Nanobody mutants against a bacterial glutaredoxin

The starting design is a 119-residue nanobody that sits against a bacterial glutaredoxin, using its CDR loops and part of its framework.

Target sequence: MIMITIYTKNNCPYCIRAKDLLNKRKLEYKEINISENPELLEEMLEKSQGMKTMPQIFIDEKHIGGCDDLYKYDEDVGFDMK

Starting design: EVQLVESGGGVVQPGGSLRLSCAASGFTLSKYDMYWYRQAAGIERELIASILTSGSLNYVDSVKGRFTISRDNSENTMYLQMNSLRAEDTGLYYCATDREEPGSDDLVWGQGTLVTVSS

Backbone model:
């Protein structure tokens, strides 16, 4: 079972699009909304090596990147349990 | 070439309804993510509803249950049905798309249509 964490903010089209992909693949994820939890922004920056754009996505603690990177991961690797 | 034109705004009393339209030209609306934003005076634009290429619909809590986003692909037009309007819904309503750079939050915008909710 993979663990996906997605950092999001309010008013974020990329966040909506990234979550849509995860939902379509029926993947569970932990969402951390920085607009609601600003104290966790520093945690995100440390884990993403200073990436400030939203969203930021991690799979099993590995930094995948943002929305475009998640779509590329899906295309290149996928989340197939086979 | 690529244009979004909002219409349907107006003055309405609290509890009333309006239907906004977003006519797209120069591109096929259904191939891109589409958004409704609104902006009250002195406040940054707020994303309130989206319809994604997948068909998925998303709403912010403040409008959920009262607003409905939809599209008509044959007319290349997106709609926002707004019911049970409140004074705090007053503002400029914009449609937007990621057509210029798909997947980007650098959106293409319409000019906006004014919605005034007042007694």
């Amino acid at each position: 079972m993979i663990m996906i964490t997605i950092y999001t903010k309010n008013n974020c089209p990329y966040c909506i699009r990234a979550k849509d992909l995860l939902n379509k693949r029926k993947l569970e994820y932990k969402e951390i909304n920085i607009s609601e939890n600003p104290e966790l922004l520093e945690e995100m920056l440390e884990k993403s090596q200073g990436m400030k754009t939203m969203p930021q996505i991690f799979i099993d603690e590995k930094h995948i990147g943002g929305c475009d990177d998640l779509y590329k991961y899906d295309e290149d690797v996928g989340f197939d349990m086979k | 070439e690529v244009q979004l034109v909002e219409s349907g705004g107006g003055v309405v009393q609290p509890g009333g309804s309006l239907r906004l339209s977003c006519a797209a030209s120069g591109f096929t609306l259904s191939k891109y993510d589409m958004y409704w934003y609104r902006q009250a005076a002195g406040i940054e634009r707020e994303l309130i509803a989206s319809i994604l290429t997948s068909g998925s619909l998303n709403y912010v809590d403040s409008v959920k249950g009262r607003f409905t986003i939809s599209r008509d692909n044959s007319e290349n037009t997106m709609y926002l049905q707004m019911n049970s309007l409140r004074a705090e819904d007053t503002g400029l309503y914009y449609c937007a798309t990621d057509r210029e750079e798909p997947g980007s939050d650098d959106l293409v915008w319409g000019q906006g249509t004014l919605v005034t909710v007042s007694s």

Numbering runs sequentially along each chain, not by an antibody scheme. Binder D33 and D98 form salt bridges with target R17, while binder S54 and S56 hydrogen-bond to target D20. Binder Y35, L47, L52 and N58 together cover target P13 and I16, and CDR3 lies against target Y14.

All structures and outcomes here are computed, with nothing measured in a laboratory. Each mutant is made from and compared with the working design, the best so far, which changes only where stated.

1. What follows from S to M at position 104, where the CDR3 serine rests against target Y14 and bonds to it through the backbone? Prediction: Binding is about the same by the score. The methionine lies against target N11 instead, suggesting that the serine's contacts are replaceable.

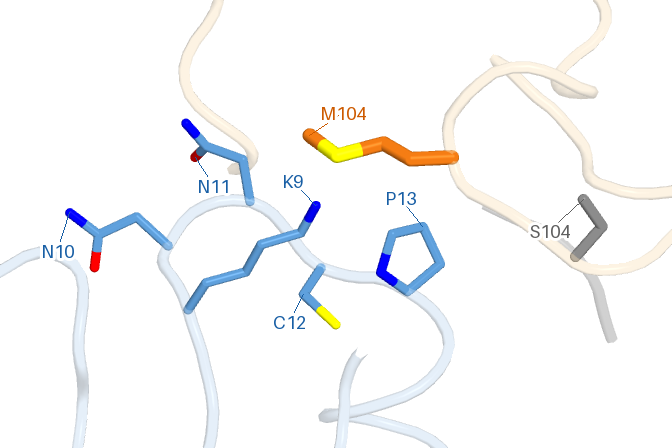
S to M at position 104 near target K9, N10, N11, C12 and P13, with the old binder laid onto the new pose (old side chain gray, new orange, target blue). Only one of the repeated predictions is pictured each time, with dashes for its possible hydrogen bonds; the text counts only contacts that most of the models share.

2. In CDR3, D98 forms a salt bridge with target R17. What does D to P at position 98 do? Prediction: Predicted binding is stronger, and this becomes the working design. The proline only grazes target Y14. Its rigid ring may steady the loop, and binder D33 may be partner enough for the arginine.

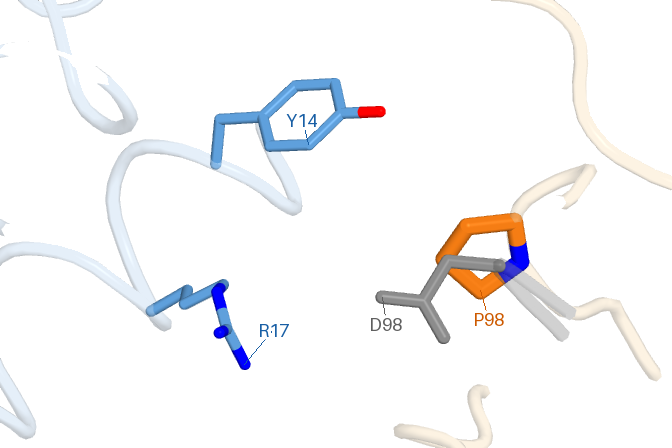
D to P at position 98, with target Y14 and R17.

3. How does D to E at position 105 fare, lengthening a CDR3 acid that now just brushes target Y14? Prediction: Predicted binding is essentially unchanged. The glutamate skims target Y14, T53 and M54, and binder Y37 gains a hydrogen bond to the backbone of target N11, apparently to little net effect.

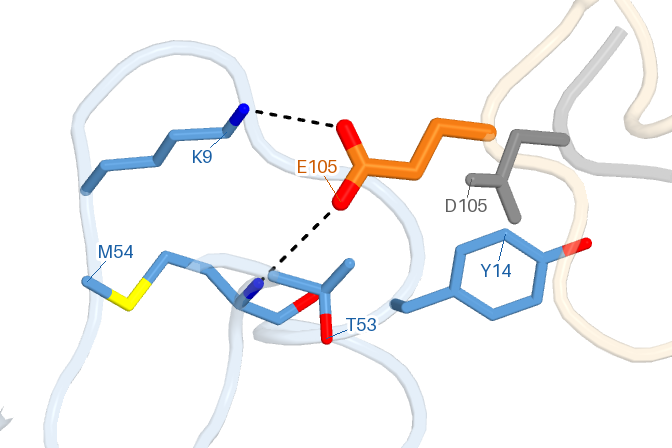
D to E at position 105, with target K9, Y14, T53 and M54.

4. In CDR2, L52 nestles against target I16 and D20. What happens with L to Y at position 52? Prediction: The mutant is a far poorer predicted binder. It cannot be placed reliably on the target, perhaps because the aromatic ring is too large to fit against the helix.

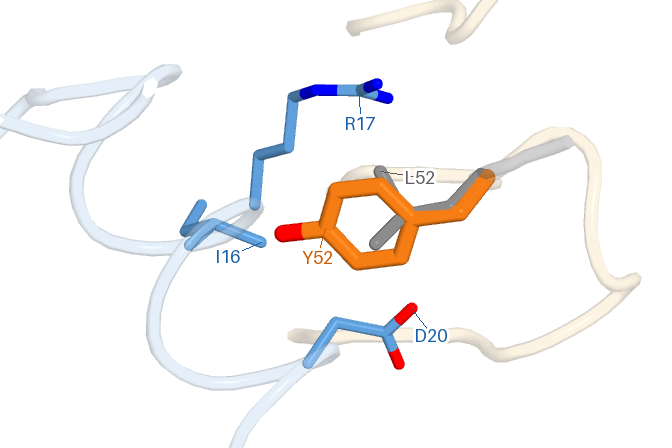
L to Y at position 52, laid onto the earlier pose, with target I16, R17 and D20.

5. What about L to P at position 52, replacing that same leucine beside target I16 and D20? Prediction: Predicted binding is much weaker. Again no dependable pose emerges. Proline has less reach and restricts the backbone, so both substitutions suggest that leucine's shape matters here.

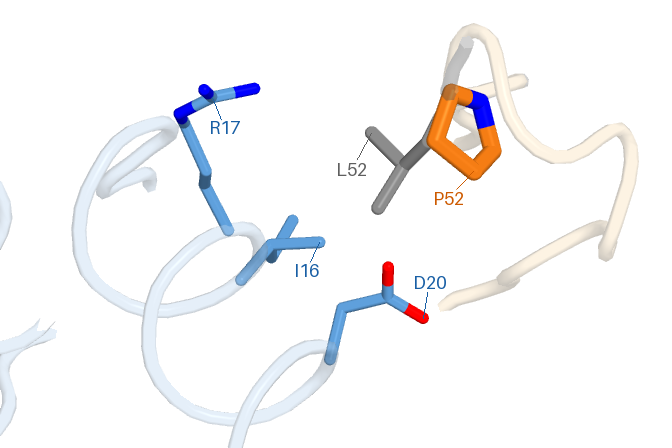
L to P at position 52, laid onto the earlier pose, with target I16, R17 and D20.

6. In CDR2, S54 hydrogen-bonds to target D20. What comes of S to N at position 54? Prediction: The mutation is predicted to strengthen binding and is carried forward. Asparagine keeps that bond, and binder T53 gains one to target R17. The longer polar side chain may let the loop sit more comfortably on the helix.

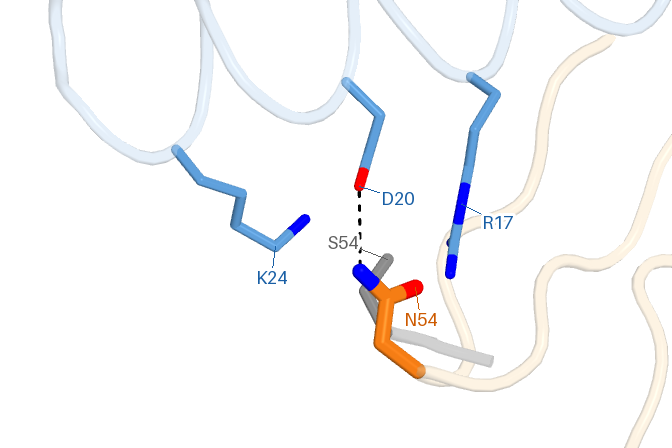
S to N at position 54, with target R17, D20 and K24.

7. Binder N54 hydrogen-bonds to target D20, and binder S56 to target D20 and K24. How do N to D at position 54 and S to G at position 56 fare together? Prediction: The pair is far inferior by the score. The aspartate forms a salt bridge with target K24 but sits near the like charge of D20, which the glycine hardly reaches. Repulsion and lost hydrogen bonds may both contribute.

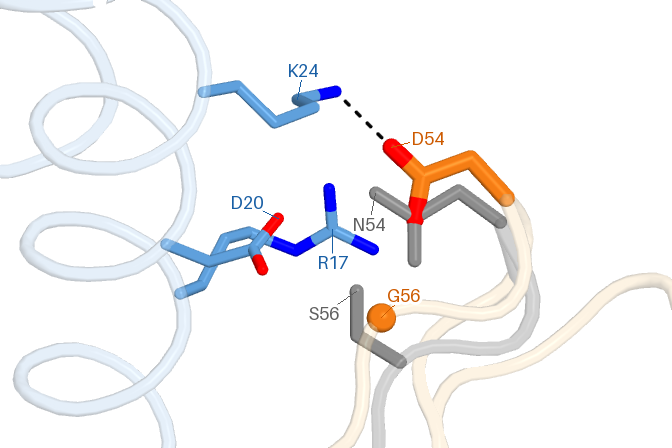
N to D at position 54 and S to G at position 56, with target R17, D20 and K24.

8. Neither Y32 in CDR1 nor E100 in CDR3 touches the target consistently. What follows from Y to R at position 32 with E to G at position 100? Prediction: This is a better predicted binder and becomes the working design. The arginine finds no lasting partner, the glycine brushes target Y14, and binder Y35 now reaches target I16. These contacts do not clearly explain the gain, and neither mutation can be credited alone.

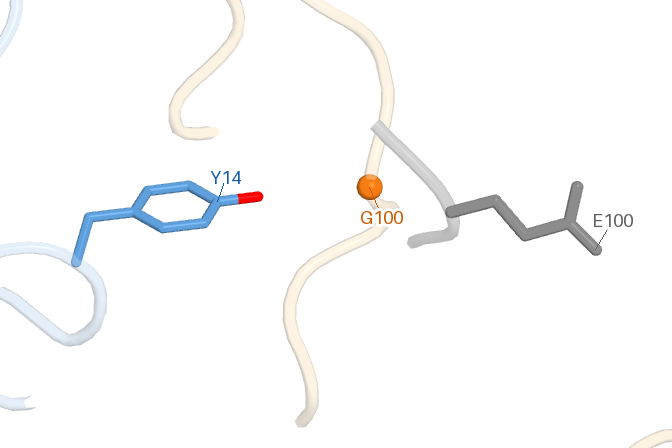
E to G at position 100, with target Y14.

9. In CDR1, D33 forms a salt bridge with target R17, while L107 in CDR3 rests on target P13. What do D to E at position 33 and L to M at position 107 do? Prediction: Together they are predicted to weaken binding. Methionine still meets target P13, but glutamate lies against R17 without the bridge. Binder Y35 and L52 lose target I16, and L52 also loses target R17. The longer acid may fit poorly, though its effect is not isolated.

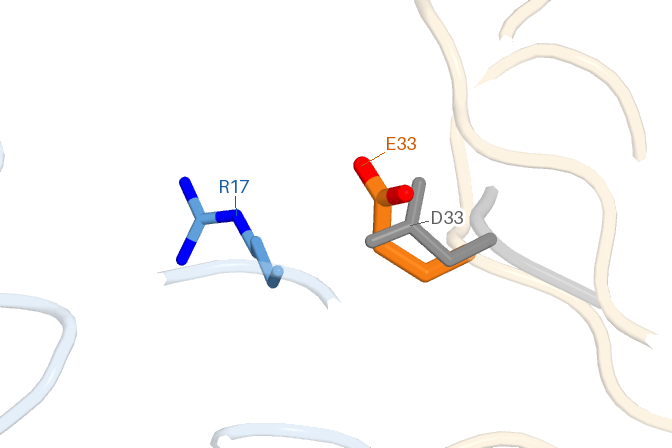
D to E at position 33, with target R17.

10. Binder D105 now forms a salt bridge with target K9, and binder L107 touches target P13. What about D to V at position 105 with L to Y at position 107? Prediction: Predicted binding is far weaker. Tyrosine stays on target P13, but valine has no stable contact. Binder Y35 and Y37 lose their bonds to the target backbone, and Y35 leaves target I16. Lost charge pairing, added bulk or both could be responsible.

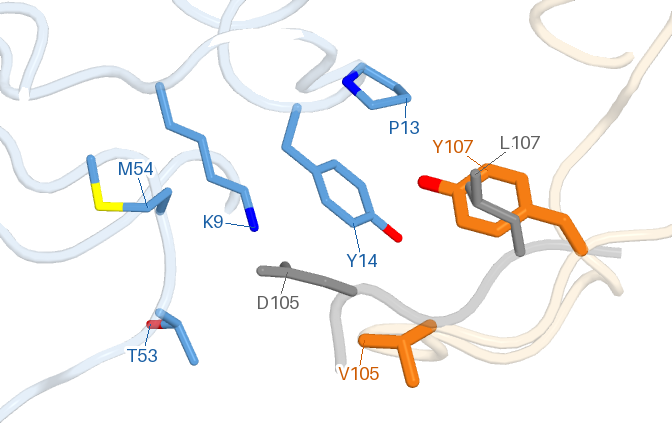
D to V at position 105 and L to Y at position 107, with target K9, P13, Y14, T53 and M54.

11. How does D to Q at position 33 fare, putting a neutral amide in place of the acid paired with target R17? Prediction: The mutant is greatly inferior by the score. No trustworthy pose is found. Glutamine cannot form a salt bridge, which suggests that this charge pair anchors the interface.

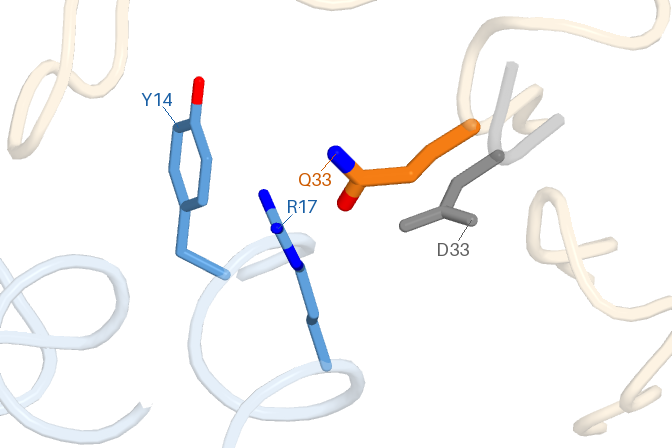
D to Q at position 33, with target Y14 and R17.

12. Binder N54 hydrogen-bonds to target D20. What does N to S at position 54, a return to the starting residue, do now? Prediction: Predicted binding is weaker. Serine keeps the bond, but binder L52 and T53 lose target R17, and binder Y35 loses target I16. As in mutant 6, asparagine seems to seat the loop better.

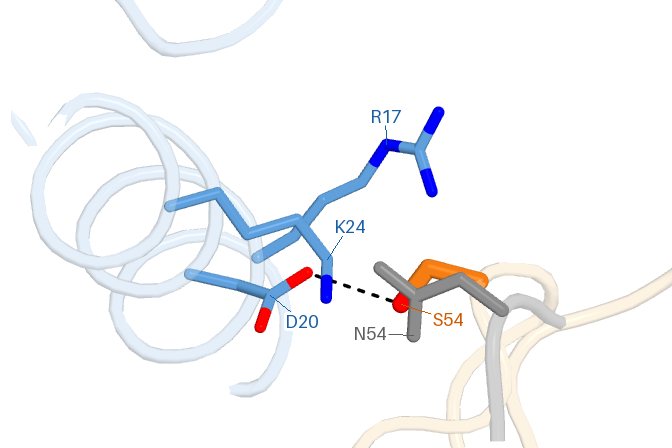
N to S at position 54, with target R17, D20 and K24.

13. In CDR1, Y35 covers target P13 and I16 and hydrogen-bonds to the P13 backbone. What comes of Y to M at position 35? Prediction: The two designs are comparable by the score. Methionine keeps the packing against target P13. Binder D33 gains packing against target R17 as binder L52 and T53 let go of it, and binder D105 bonds to the backbone of target M54. Either the gains compensate, or the lost contacts matter less than mutant 12 suggests.

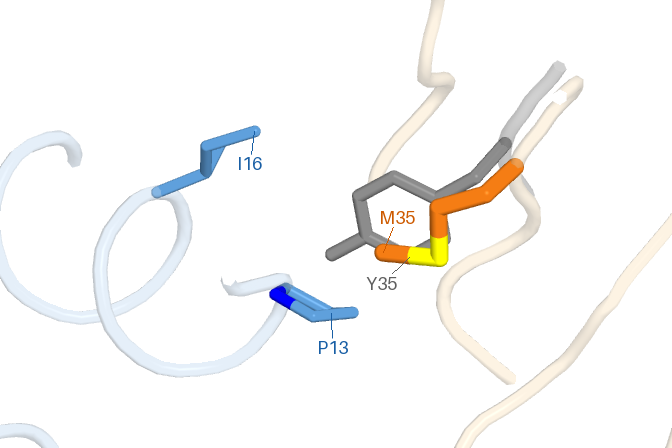
Y to M at position 35, with target P13 and I16.

14. What happens with S to I at position 56, where the CDR2 serine hydrogen-bonds to target D20 and K24? Prediction: The mutation is predicted to weaken binding sharply. Isoleucine makes only glancing contact with target D20. Like the glycine in mutant 7, it lacks a hydroxyl, which this charged patch appears to favor.

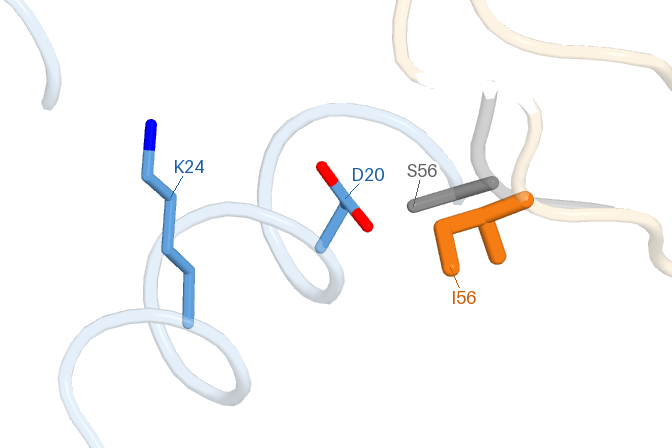
S to I at position 56, with target D20 and K24.

15. Binder T53, in CDR2, hydrogen-bonds to target R17. How does T to N at position 53 fare? Prediction: The result is a poorer predicted binder. Asparagine retains the bond and binder E44 gains one to target N11, while binder Y35 slips off target I16. The contacts offer no clear explanation.

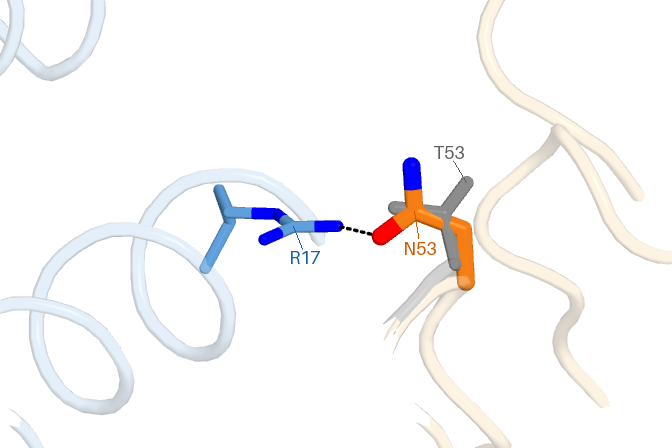
T to N at binder position 53, with target R17.

16. Binder N54 bonds to target D20, and binder D105 pairs with target K9. What follows from N to D at position 54 with D to R at position 105? Prediction: The mutant is inferior by the score. The new aspartate again pairs with target K24 while close to D20. The arginine lies against target Y14 and bonds to the M54 backbone, and binder S104 regains its backbone bond to target Y14. Binder Y35 and Y37 lose the same contacts as in mutant 10. Either charge change could account for the decline.

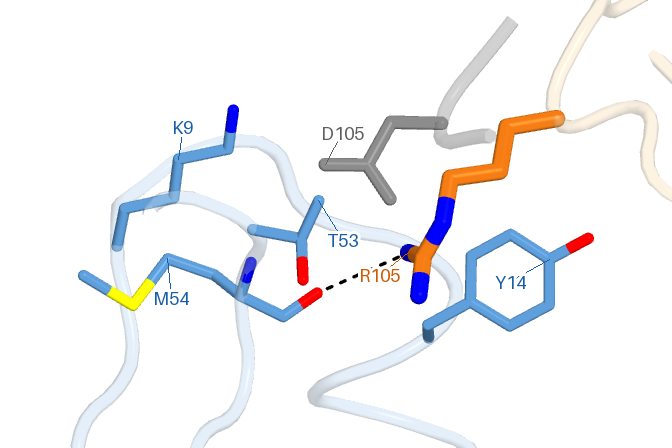
D to R at position 105, with target K9, Y14, T53 and M54.

17. Binder D33 pairs with target R17, and binder S56 bonds to target D20 and K24. What do D to W at position 33 and S to N at position 56 do? Prediction: Predicted binding is much weaker. The complex cannot be modelled with confidence. The effects are not separable, but mutants 11 and 14 suggest that both sites prefer their small polar residues.

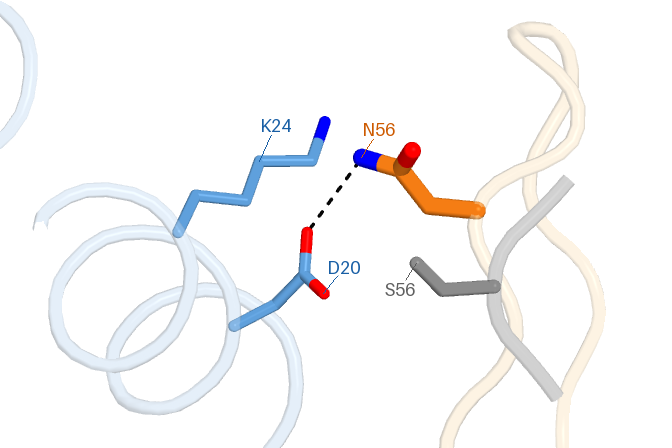
S to N at position 56, with target D20 and K24.

18. What about L to D at position 107, where the CDR3 leucine leans on target P13? Prediction: The mutation is predicted to weaken binding. Aspartate holds no regular contact, and binder Y35, Y37 and P98 lose target I16, N11 and Y14, respectively. A charged group probably suits the target's nonpolar proline ring poorly.

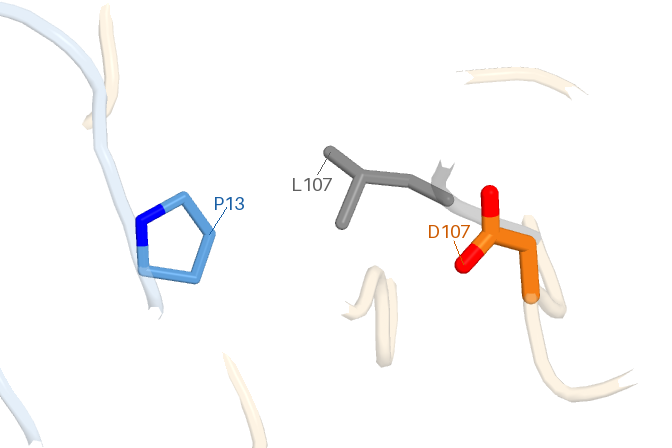
L to D at position 107, with target P13.

The best design overall is mutant 8, which carries Y to R at position 32, S to N at position 54, D to P at position 98 and E to G at position 100. It is a far better predicted binder than the start, and its interface is modelled with moderate confidence.

Final design: EVQLVESGGGVVQPGGSLRLSCAASGFTLSKRDMYWYRQAAGIERELIASILTNGSLNYVDSVKGRFTISRDNSENTMYLQMNSLRAEDTGLYYCATPRGEPGSDDLVWGQGTLVTVSS

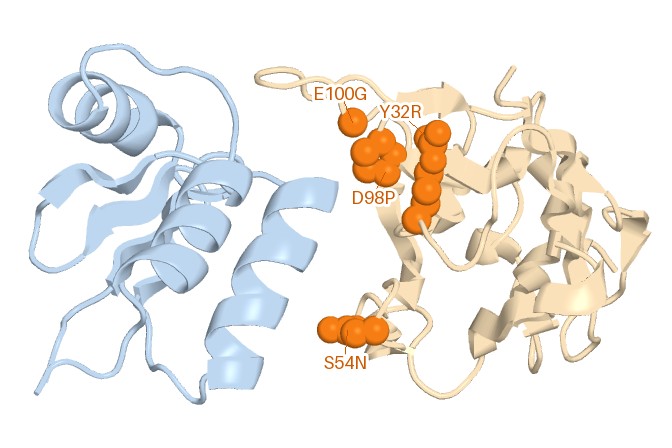
The final complex, with the target pale blue, the binder pale orange and side chains that differ from the start as orange spheres.

The predictions favor a binder that matches the charged face of the target helix, with a short acid at position 33 for target R17, asparagine at 54 for target D20, and serine at 56 for target D20 and K24. Leucine at 52 fits against target I16, and threonine is preferred to asparagine at 53.

Around target P13, they favor nonpolar packing from binder L107 and from tyrosine or methionine at 35. In CDR3, proline is preferred to aspartate at 98, and an acid at 105 can pair with target K9. Binder R32 and G100 are supported only as a pair. Framework residues Y37, R45 and L47 hold target N11, though none is varied here.

The predictions argue against tyrosine or proline at 52, replacing the aspartate at 33, removing the hydroxyl at 56, and placing an acid at 107. An acid at 54, beside target D20, also looks unfavorable, although it appears only in double mutants.